# Mutating a nanobody against a bacterial pentapeptide repeat protein

The starting design is a nanobody set against the strands and adjoining loops of a bacterial pentapeptide repeat-containing protein. All structures and outcomes here are computed, and none has been tested experimentally.

Target sequence: MQTQGSAASALVDGETAYYLKTFTALALADARLDGIEFESCTFVDCDLSSATLRRCRFIDCSFQGCTLNHAQLSSTRFTSTVFERCRLVGINWTAVDWSRLTRDAQVGFRDCVLNESSFFGLALDALVLQSCKAHAVDFREARLRAADLTFSDFSSALFGRTDLSEADFSEATNYDIDVLNNVVRHAKFSRFEAVRLLQGLDIEVVD

Starting nanobody: QVQLQESGGGLVQAGGSLRLSCAASGNLFRYNAMGWYRQAPGKEREFVAAINNRGSTNYADSVKGRFTISRDNAKNTVYLQMNSLKPEDTAVYYCASDDDDYWGQGTQVTVSS

In silico complex, binder last:
Amino acid sequence: MQTQGSAASALVDGETAYYLKTFTALALADARLDGIEFESCTFVDCDLSSATLRRCRFIDCSFQGCTLNHAQLSSTRFTSTVFERCRLVGINWTAVDWSRLTRDAQVGFRDCVLNESSFFGLALDALVLQSCKAHAVDFREARLRAADLTFSDFSSALFGRTDLSEADFSEATNYDIDVLNNVVRHAKFSRFEAVRLLQGLDIEVVD
Amino acid sequence: QVQLQESGGGLVQAGGSLRLSCAASGNLFRYNAMGWYRQAPGKEREFVAAINNRGSTNYADSVKGRFTISRDNAKNTVYLQMNSLKPEDTAVYYCASDDDDYWGQGTQVTVSS
Repeated sequence: MQTQGSAASALVDGETAYYLKTFTALALADARLDGIEFESCTFVDCDLSSATLRRCRFIDCSFQGCTLNHAQLSSTRFTSTVFERCRLVGINWTAVDWSRLTRDAQVGFRDCVLNESSFFGLALDALVLQSCKAHAVDFREARLRAADLTFSDFSSALFGRTDLSEADFSEATNYDIDVLNNVVRHAKFSRFEAVRLLQGLDIEVVD
Repeated sequence: QVQLQESGGGLVQAGGSLRLSCAASGNLFRYNAMGWYRQAPGKEREFVAAINNRGSTNYADSVKGRFTISRDNAKNTVYLQMNSLKPEDTAVYYCASDDDDYWGQGTQVTVSS
């Protein structure tokens, strides 16, 4: 029972820009946010499940312990924005308004659940996707050069025509990467899990 | 909304150097990716260089090692230092921003042999 005085900030009808705000425990499930700009804002324990974030901008923002499952991000832009301990199930990242000028990732993920999300065809150089659950995530045709994919679980994730040059899969598990159909030059793989890379070569691995 | 104004073009002999400037308006310049494109007569406009909000750079293969993009966030300005210029670098150079669908008039760079 509390929150009124302890909630740092609230969204105000008609206000389209926020700077240096912390939003705690906002109940925004199914909310529709349109054309709102957040600069240097922090979202803590907010519920944005199935929210529609249309034409929003998140600049230098942090999401901590938030749920954004099935949120729709049509034409929303992210710049230098990080997600930590978030649930991001079923997100179509291809609907985001990505820079045409640069190829580096403008989002990062640590300790997140990204299941059933899509990064199809995106350029996300140096993406941080560390200690995440990425079940059935679509990475086909993505550019993930020098990505930090460490400690992540890629069960049923799709890799096809994906550029993984210099990507770090140390301590990652359950990936299924056809090395004949993906670029893995200089990528790092943990020794025992690396045997999974042989699955696409139609060979018999024996003890 | 960002407005862009290019300057610094001119005539230079092969092997020479030029520095282009692009002054940008807007409060969010330091968060925008900025870049340069060029268009030679009879050719499609092509990417030259970009710099993101964190200072990370990306270059077309044809200019790597010769051109350097940089930014000064205090002056809302992005620069293109062009060294070892070649006649094939002759073009109109346009500044671009992530927030902007518009091009300025561009600045002409002419490299004589």

Numbering runs sequentially along each chain, without antibody conventions. In the binder's CDR1, Arg30 and Tyr31 meet the target's Glu39. CDR2 hydrogen-bonds to the target's Ser80, Asp104 and Gln106, while CDR3 aspartates pair with its Arg57 and Arg77. Binder residues Ala33, Tyr37 and Ala50 gather around the target's Leu101.

Each trial mutates the baseline, the best design so far. Mutated residues always belong to the binder, and the partners they touch to the target.

## 1. Positions 51, 53 and 97

The mutations are Ile51 to Glu, Asn53 to Asp and Ser97 to His. Ile51 and Ser97 graze Thr102 and Leu101 respectively; Asn53 rests on Thr79 and hydrogen-bonds to Ser80 and Gln106. The resulting binder is predicted to grip less firmly than the baseline. It has no reliable placement. Losing asparagine's hydrogen-bond donor may contribute, but the three effects cannot be separated.

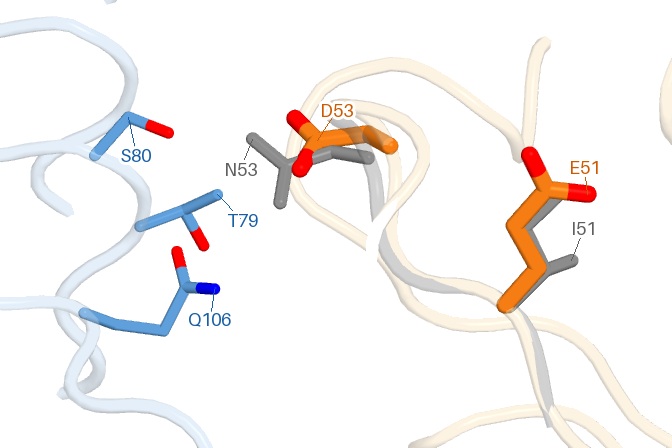
Asn53 to Asp and Ile51 to Glu, overlaid on the earlier pose near Thr79, Ser80 and Gln106, with old side chains gray, new ones orange and target residues blue. These views use one predicted model apiece and draw its polar contacts as dashes; only those that persist from model to model count as bonds in the text.

## 2. Positions 31, 53 and 99

Tyr31 changes to Leu, Asn53 to Thr and Asp99 to Ser. Tyr31 hydrogen-bonds to Glu39 and lies against Ile59, Asn53 bonds to Ser80 and Gln106, and Asp99 pairs with Arg57 and Arg77. This binder underperforms the baseline in prediction. Its position is uncertain, plausibly because polar contacts in all three loops are disturbed together.

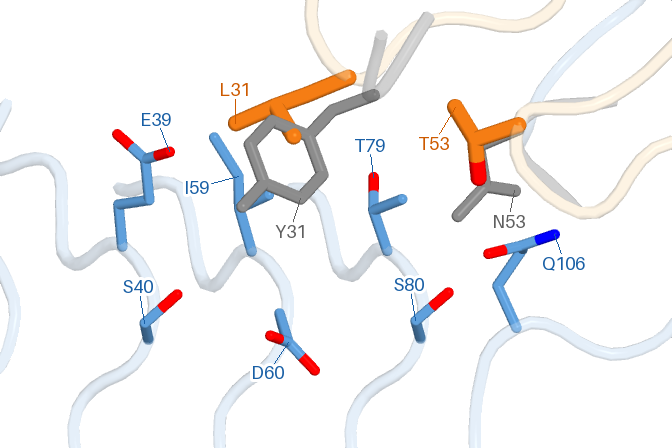
Tyr31 to Leu and Asn53 to Thr, overlaid on the earlier pose near Glu39, Ile59, Ser80 and Gln106.

## 3. Position 34

Met34, a CDR1 residue only brushing Leu101, changes to Leu. In silico, this should lower affinity sharply. No dependable pose emerges, which so marginal a contact does not explain. This position usually faces a nanobody's core, so branching may disturb the loop's support.

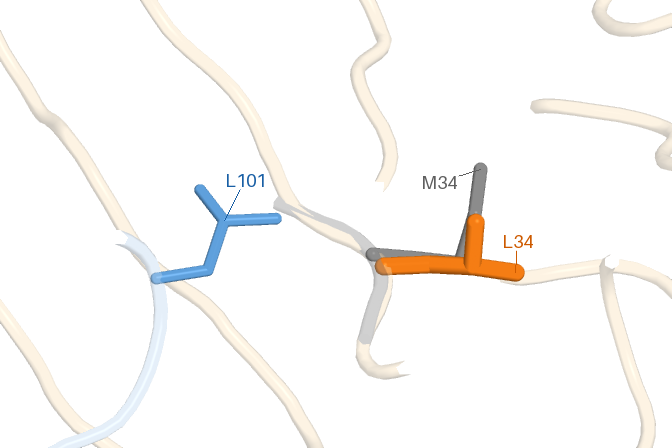
Met34 to Leu beside the target's Leu101.

## 4. Position 98

Asp98 changes to Val. The aspartate makes a salt bridge and backbone hydrogen bond with Arg77, bonds to Ser99 and touches Leu101. The computed outcome is strongly negative for binding. The variant cannot be placed reliably, probably because valine supplies neither the charge nor the side-chain hydrogen bonding.

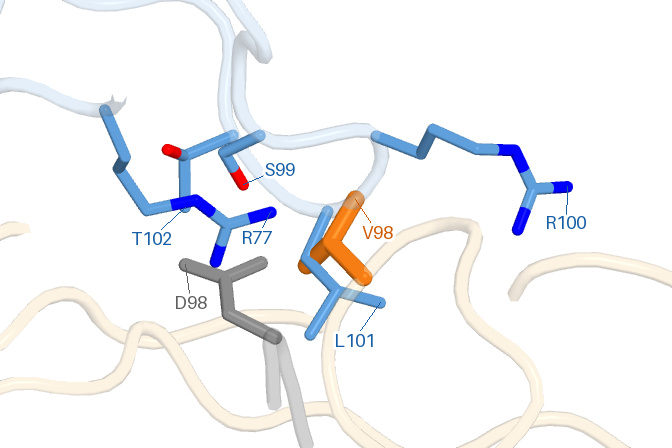
Asp98 to Val, overlaid on the earlier pose near Arg77, Ser99 and Leu101.

## 5. Position 58

Asn58, a CDR2 residue at the fringe of Leu101, changes to Tyr. The binder is predicted to grip about as firmly as the baseline. The tyrosine lies against Thr102 and Arg103 and hydrogen-bonds to the latter's backbone. Binder Leu28 gains contact with Ile59, while binder Asn53 leaves Thr79. Gains and losses may cancel, and the mutation is not kept.

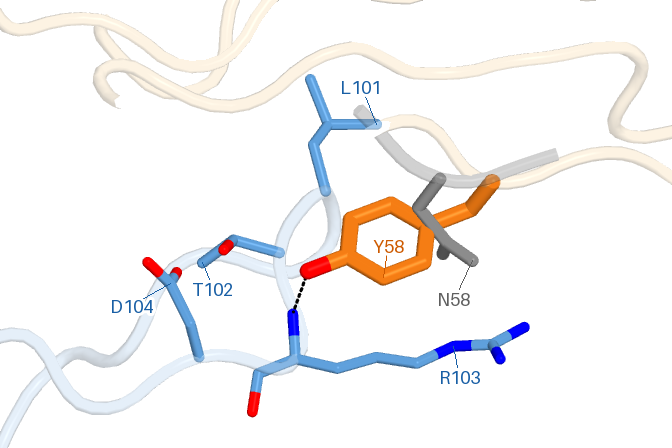
Asn58 to Tyr near Leu101, Thr102 and Arg103.

## 6. Positions 28, 32 and 97

Leu28 changes to Ala, Asn32 to Asp and Ser97 to Pro. All three touch the target lightly: Leu28 at Glu37 and Arg57, Asn32 at Arg57, and Ser97 at Leu101. In modelling, this binder underperforms the baseline. Its pose is unresolved. These faint contacts explain little, though proline could distort CDR3.

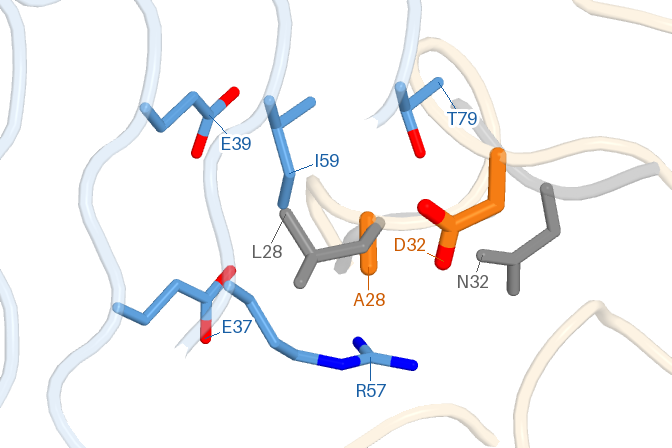
Asn32 to Asp and Leu28 to Ala near Glu37, Glu39 and Arg57.

## 7. Positions 31, 54 and 99

Tyr31 changes to Leu, Arg54 to Leu and Asp99 to Ser. The original residues engage Glu39 and Ile59, Ser80, and Arg57 and Arg77, respectively. In silico, the combination should lower affinity. No trustworthy pose results. It shares two mutations with trial 2, which casts suspicion on that pair without isolating either.

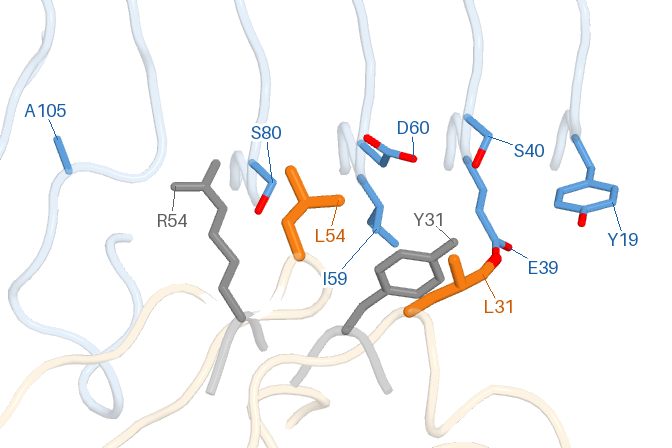
Tyr31 to Leu and Arg54 to Leu near Glu39, Ile59 and Ser80.

## 8. Positions 33, 96 and 99

Ala33 changes to Ile, Ala96 to Tyr and Asp99 to Tyr. Ala33 contacts Leu101, Ala96 just reaches it, and Asp99 pairs with Arg57 and Arg77. The computed outcome is strongly positive for binding, and this variant becomes the baseline.

Ile33 and Tyr96 both press against Leu101, with Ile33 also reaching Gln106. Tyr99 spreads across Glu37, Glu39, Arg57 and Ile59, hydrogen-bonding to Glu37 and, through its backbone, to Arg57. The pose shifts: binder Arg30 and Tyr31 release Glu39, Tyr31 bonds to Asp60, and binder Leu28 settles on Glu39 and Ile59. Fuller packing probably outweighs the lost salt bridges, although no single mutation can be credited.

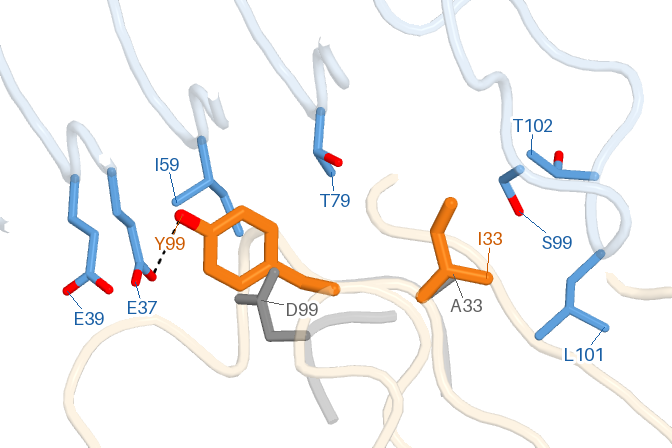
Asp99 to Tyr and Ala33 to Ile near Glu37, Glu39, Ile59 and Leu101, with the old binder overlaid on the new pose.

## 9. Position 33

Ile33, which sits against Leu101 and Gln106, changes to Phe. This yields a binder predicted to grip far less firmly than the baseline. It finds no convincing placement, suggesting that a space suited to isoleucine cannot accommodate a rigid ring.

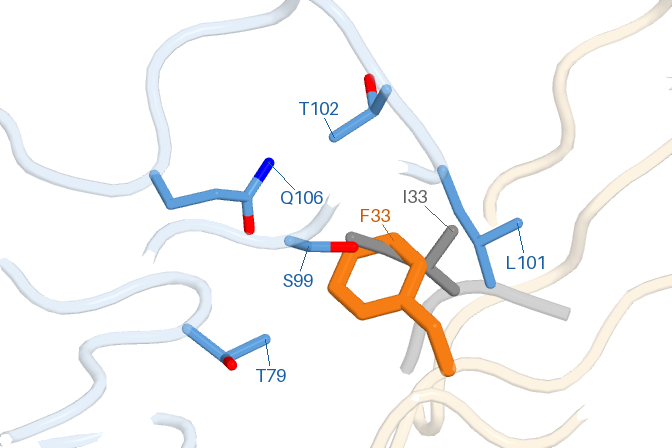
Ile33 to Phe near Leu101, Thr102 and Gln106.

## 10. Position 28

Leu28, now resting on Glu39 and Ile59, changes to Val. The modelled binder falls far short of the baseline. Its docking is uncertain. Valine is shorter and branches nearer the backbone, so it may fail to reach that surface.

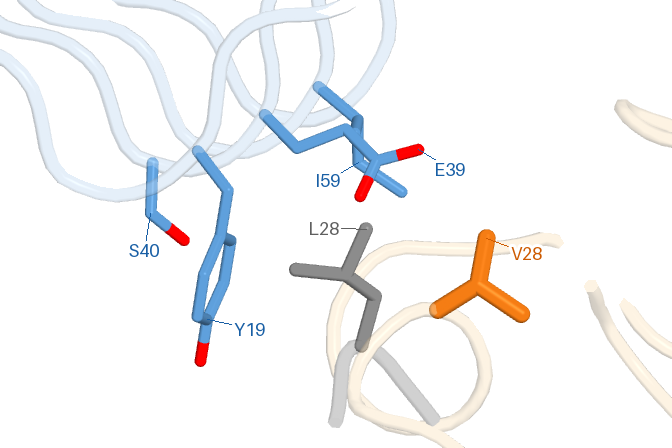
Leu28 to Val, overlaid on the earlier pose near Glu39 and Ile59.

## 11. Position 58

Asn58, still only skimming Leu101, changes to His. In silico, this should lower affinity. Histidine makes fuller contact with Leu101, but binder Tyr31 loses its backbone hydrogen bond to Ser80 and binder Tyr99 leaves Glu39. As with tyrosine here, a local gain seems to be paid for elsewhere.

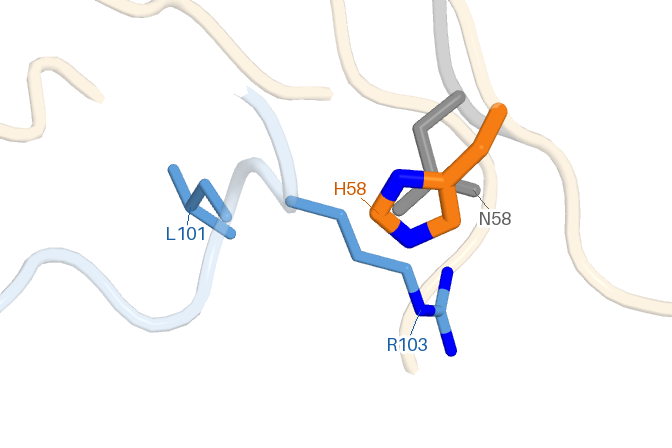
Asn58 to His near Leu101 and Arg103.

## 12. Position 52

Asn52, which hydrogen-bonds from CDR2 to Thr102 and Asp104, changes to Leu. The computed outcome is strongly negative for binding. No pose is well supported. Leucine may put nonpolar bulk where this polar loop leaves little room.

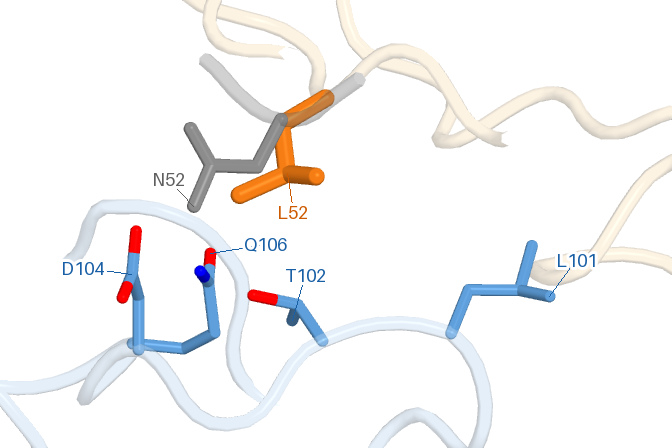
Asn52 to Leu near Thr102, Asp104 and Gln106.

## 13. Position 52

Asn52, with the same bonds to Thr102 and Asp104, changes to Gly. The binder is predicted to grip more firmly and becomes the baseline. Glycine hardly contacts Thr102, but binder Arg54 gains a hydrogen bond to the backbone of Ala126, while binder Tyr99 loses contact with Glu39. The asparagine's bonds thus appear dispensable. Leucine probably suffers from its bulk, whereas glycine may let CDR2 settle.

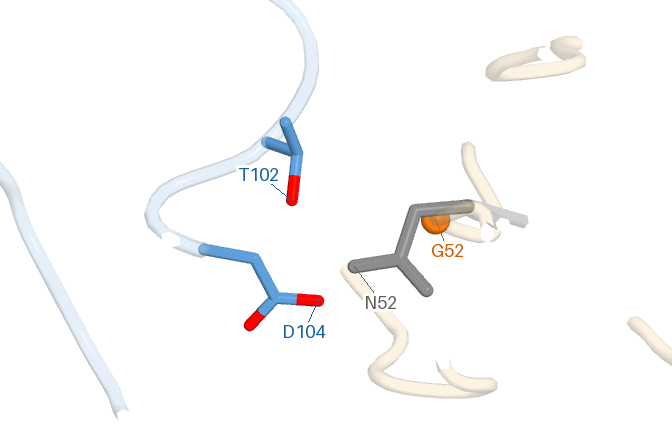
Asn52 to Gly near Thr102 and Asp104.

## 14. Positions 33, 53 and 98

Ile33 changes to Leu, Asn53 to Asp and Asp98 to His. Ile33 touches Leu101, Thr102 and Gln106, Asn53 bonds to Ser80 and Gln106, and Asp98 holds Arg77 and Ser99. In prediction, this binder greatly underperforms the baseline. It cannot be positioned with confidence. Losing the charge at position 98 is a plausible cause, given trial 4, but the other mutations may contribute.

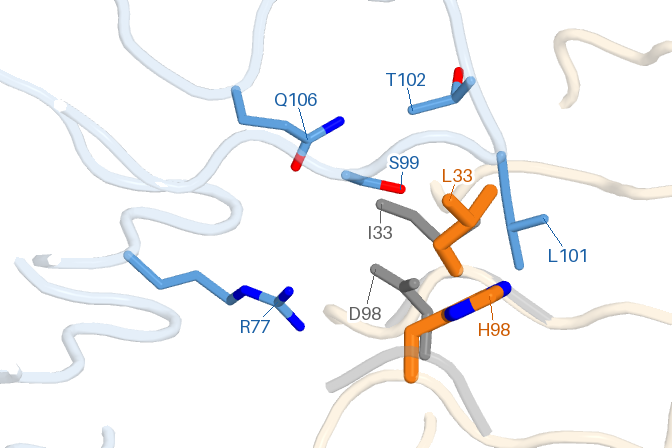
Asp98 to His and Ile33 to Leu, overlaid on the earlier pose near Arg77, Ser99, Leu101 and Gln106.

## 15. Positions 31, 33 and 99

Tyr31 changes to Leu, Ile33 to Ala and Tyr99 to Asp. Tyr31 spans Ile59, Asp60 and Ser80, Ile33 spans Leu101, Thr102 and Gln106, and Tyr99 covers Arg57 and Ile59. In silico, these mutations should lower affinity sharply.

Leu31 touches only Asp60, without hydrogen bonding, and Ala33 misses Gln106. Asp99 keeps the backbone bond to Arg57 and regains a salt bridge with Arg77, but leaves Ile59. Binder Asn27 and Leu28 lose Tyr19 and Ile59 respectively. The restored charge pair apparently cannot offset these losses.

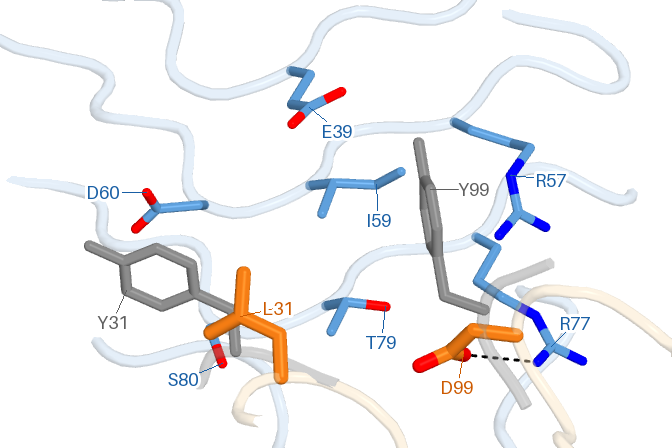
Tyr99 to Asp and Tyr31 to Leu near Arg57, Ile59, Asp60 and Arg77.

## 16. Positions 50, 53 and 99

Ala50 changes to Ser, Asn53 to Arg and Tyr99 to Phe. Ala50 abuts Leu101, Asn53 bonds to Ser80 and Gln106, and Tyr99 lies over Arg57 and Ile59. The computed outcome is strongly negative for binding. No credible pose forms. Added polarity beside Leu101, arginine's bulk or the missing tyrosine hydroxyl could each be responsible.

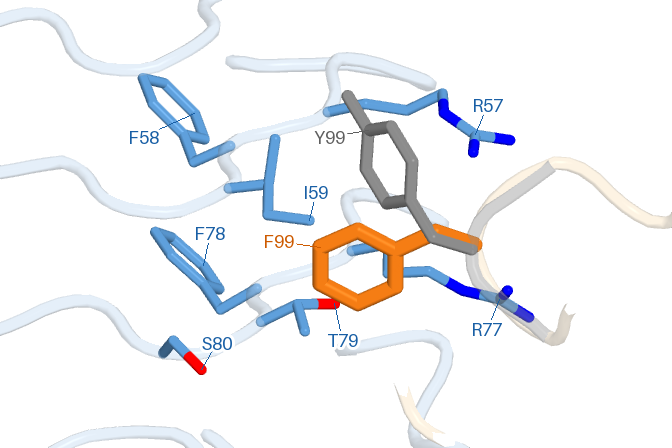
Tyr99 to Phe, overlaid on the earlier pose near Arg57, Ile59 and Arg77.

## The resulting design and what the target favors

The best design comes from trial 13 and carries Ala33 to Ile, Asn52 to Gly, Ala96 to Tyr and Asp99 to Tyr. It is predicted to bind far better than the starting nanobody, with moderate confidence in its interface.

Final sequence: QVQLQESGGGLVQAGGSLRLSCAASGNLFRYNIMGWYRQAPGKEREFVAAIGNRGSTNYADSVKGRFTISRDNAKNTVYLQMNSLKPEDTAVYYCYSDYDDYWGQGTQVTVSS

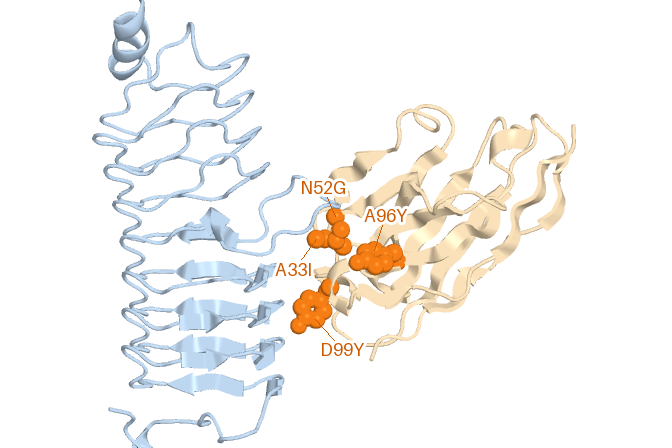
The final complex, with the target pale blue, the binder pale orange and side chains differing from the start as orange spheres.

The predictions favor enclosing the target's Leu101 with nonpolar and aromatic side chains: binder Ile33, Tyr37, Phe47, Ala50 and Tyr96. On the strands, they favor binder Leu28, Tyr31 and Tyr99 covering the target's Ile59, with Tyr31 also bonding to Asp60, and an aspartate at binder position 98 facing Arg77. In CDR2, they favor glycine at 52 alongside polar residues, with Asn53 bonding to the target's Ser80 and Gln106. Support for positions 31, 50, 53, 96 and 99 comes only from combined mutations, while binder positions 37 and 47 are untested.

The predictions disfavor phenylalanine at binder position 33, valine at 28 or 98, and leucine at 34 or 52. Rings at 58 add contacts without predicted benefit. Overall, this target appears to reward closely fitted packing around Leu101 and Ile59, held by a salt bridge to Arg77.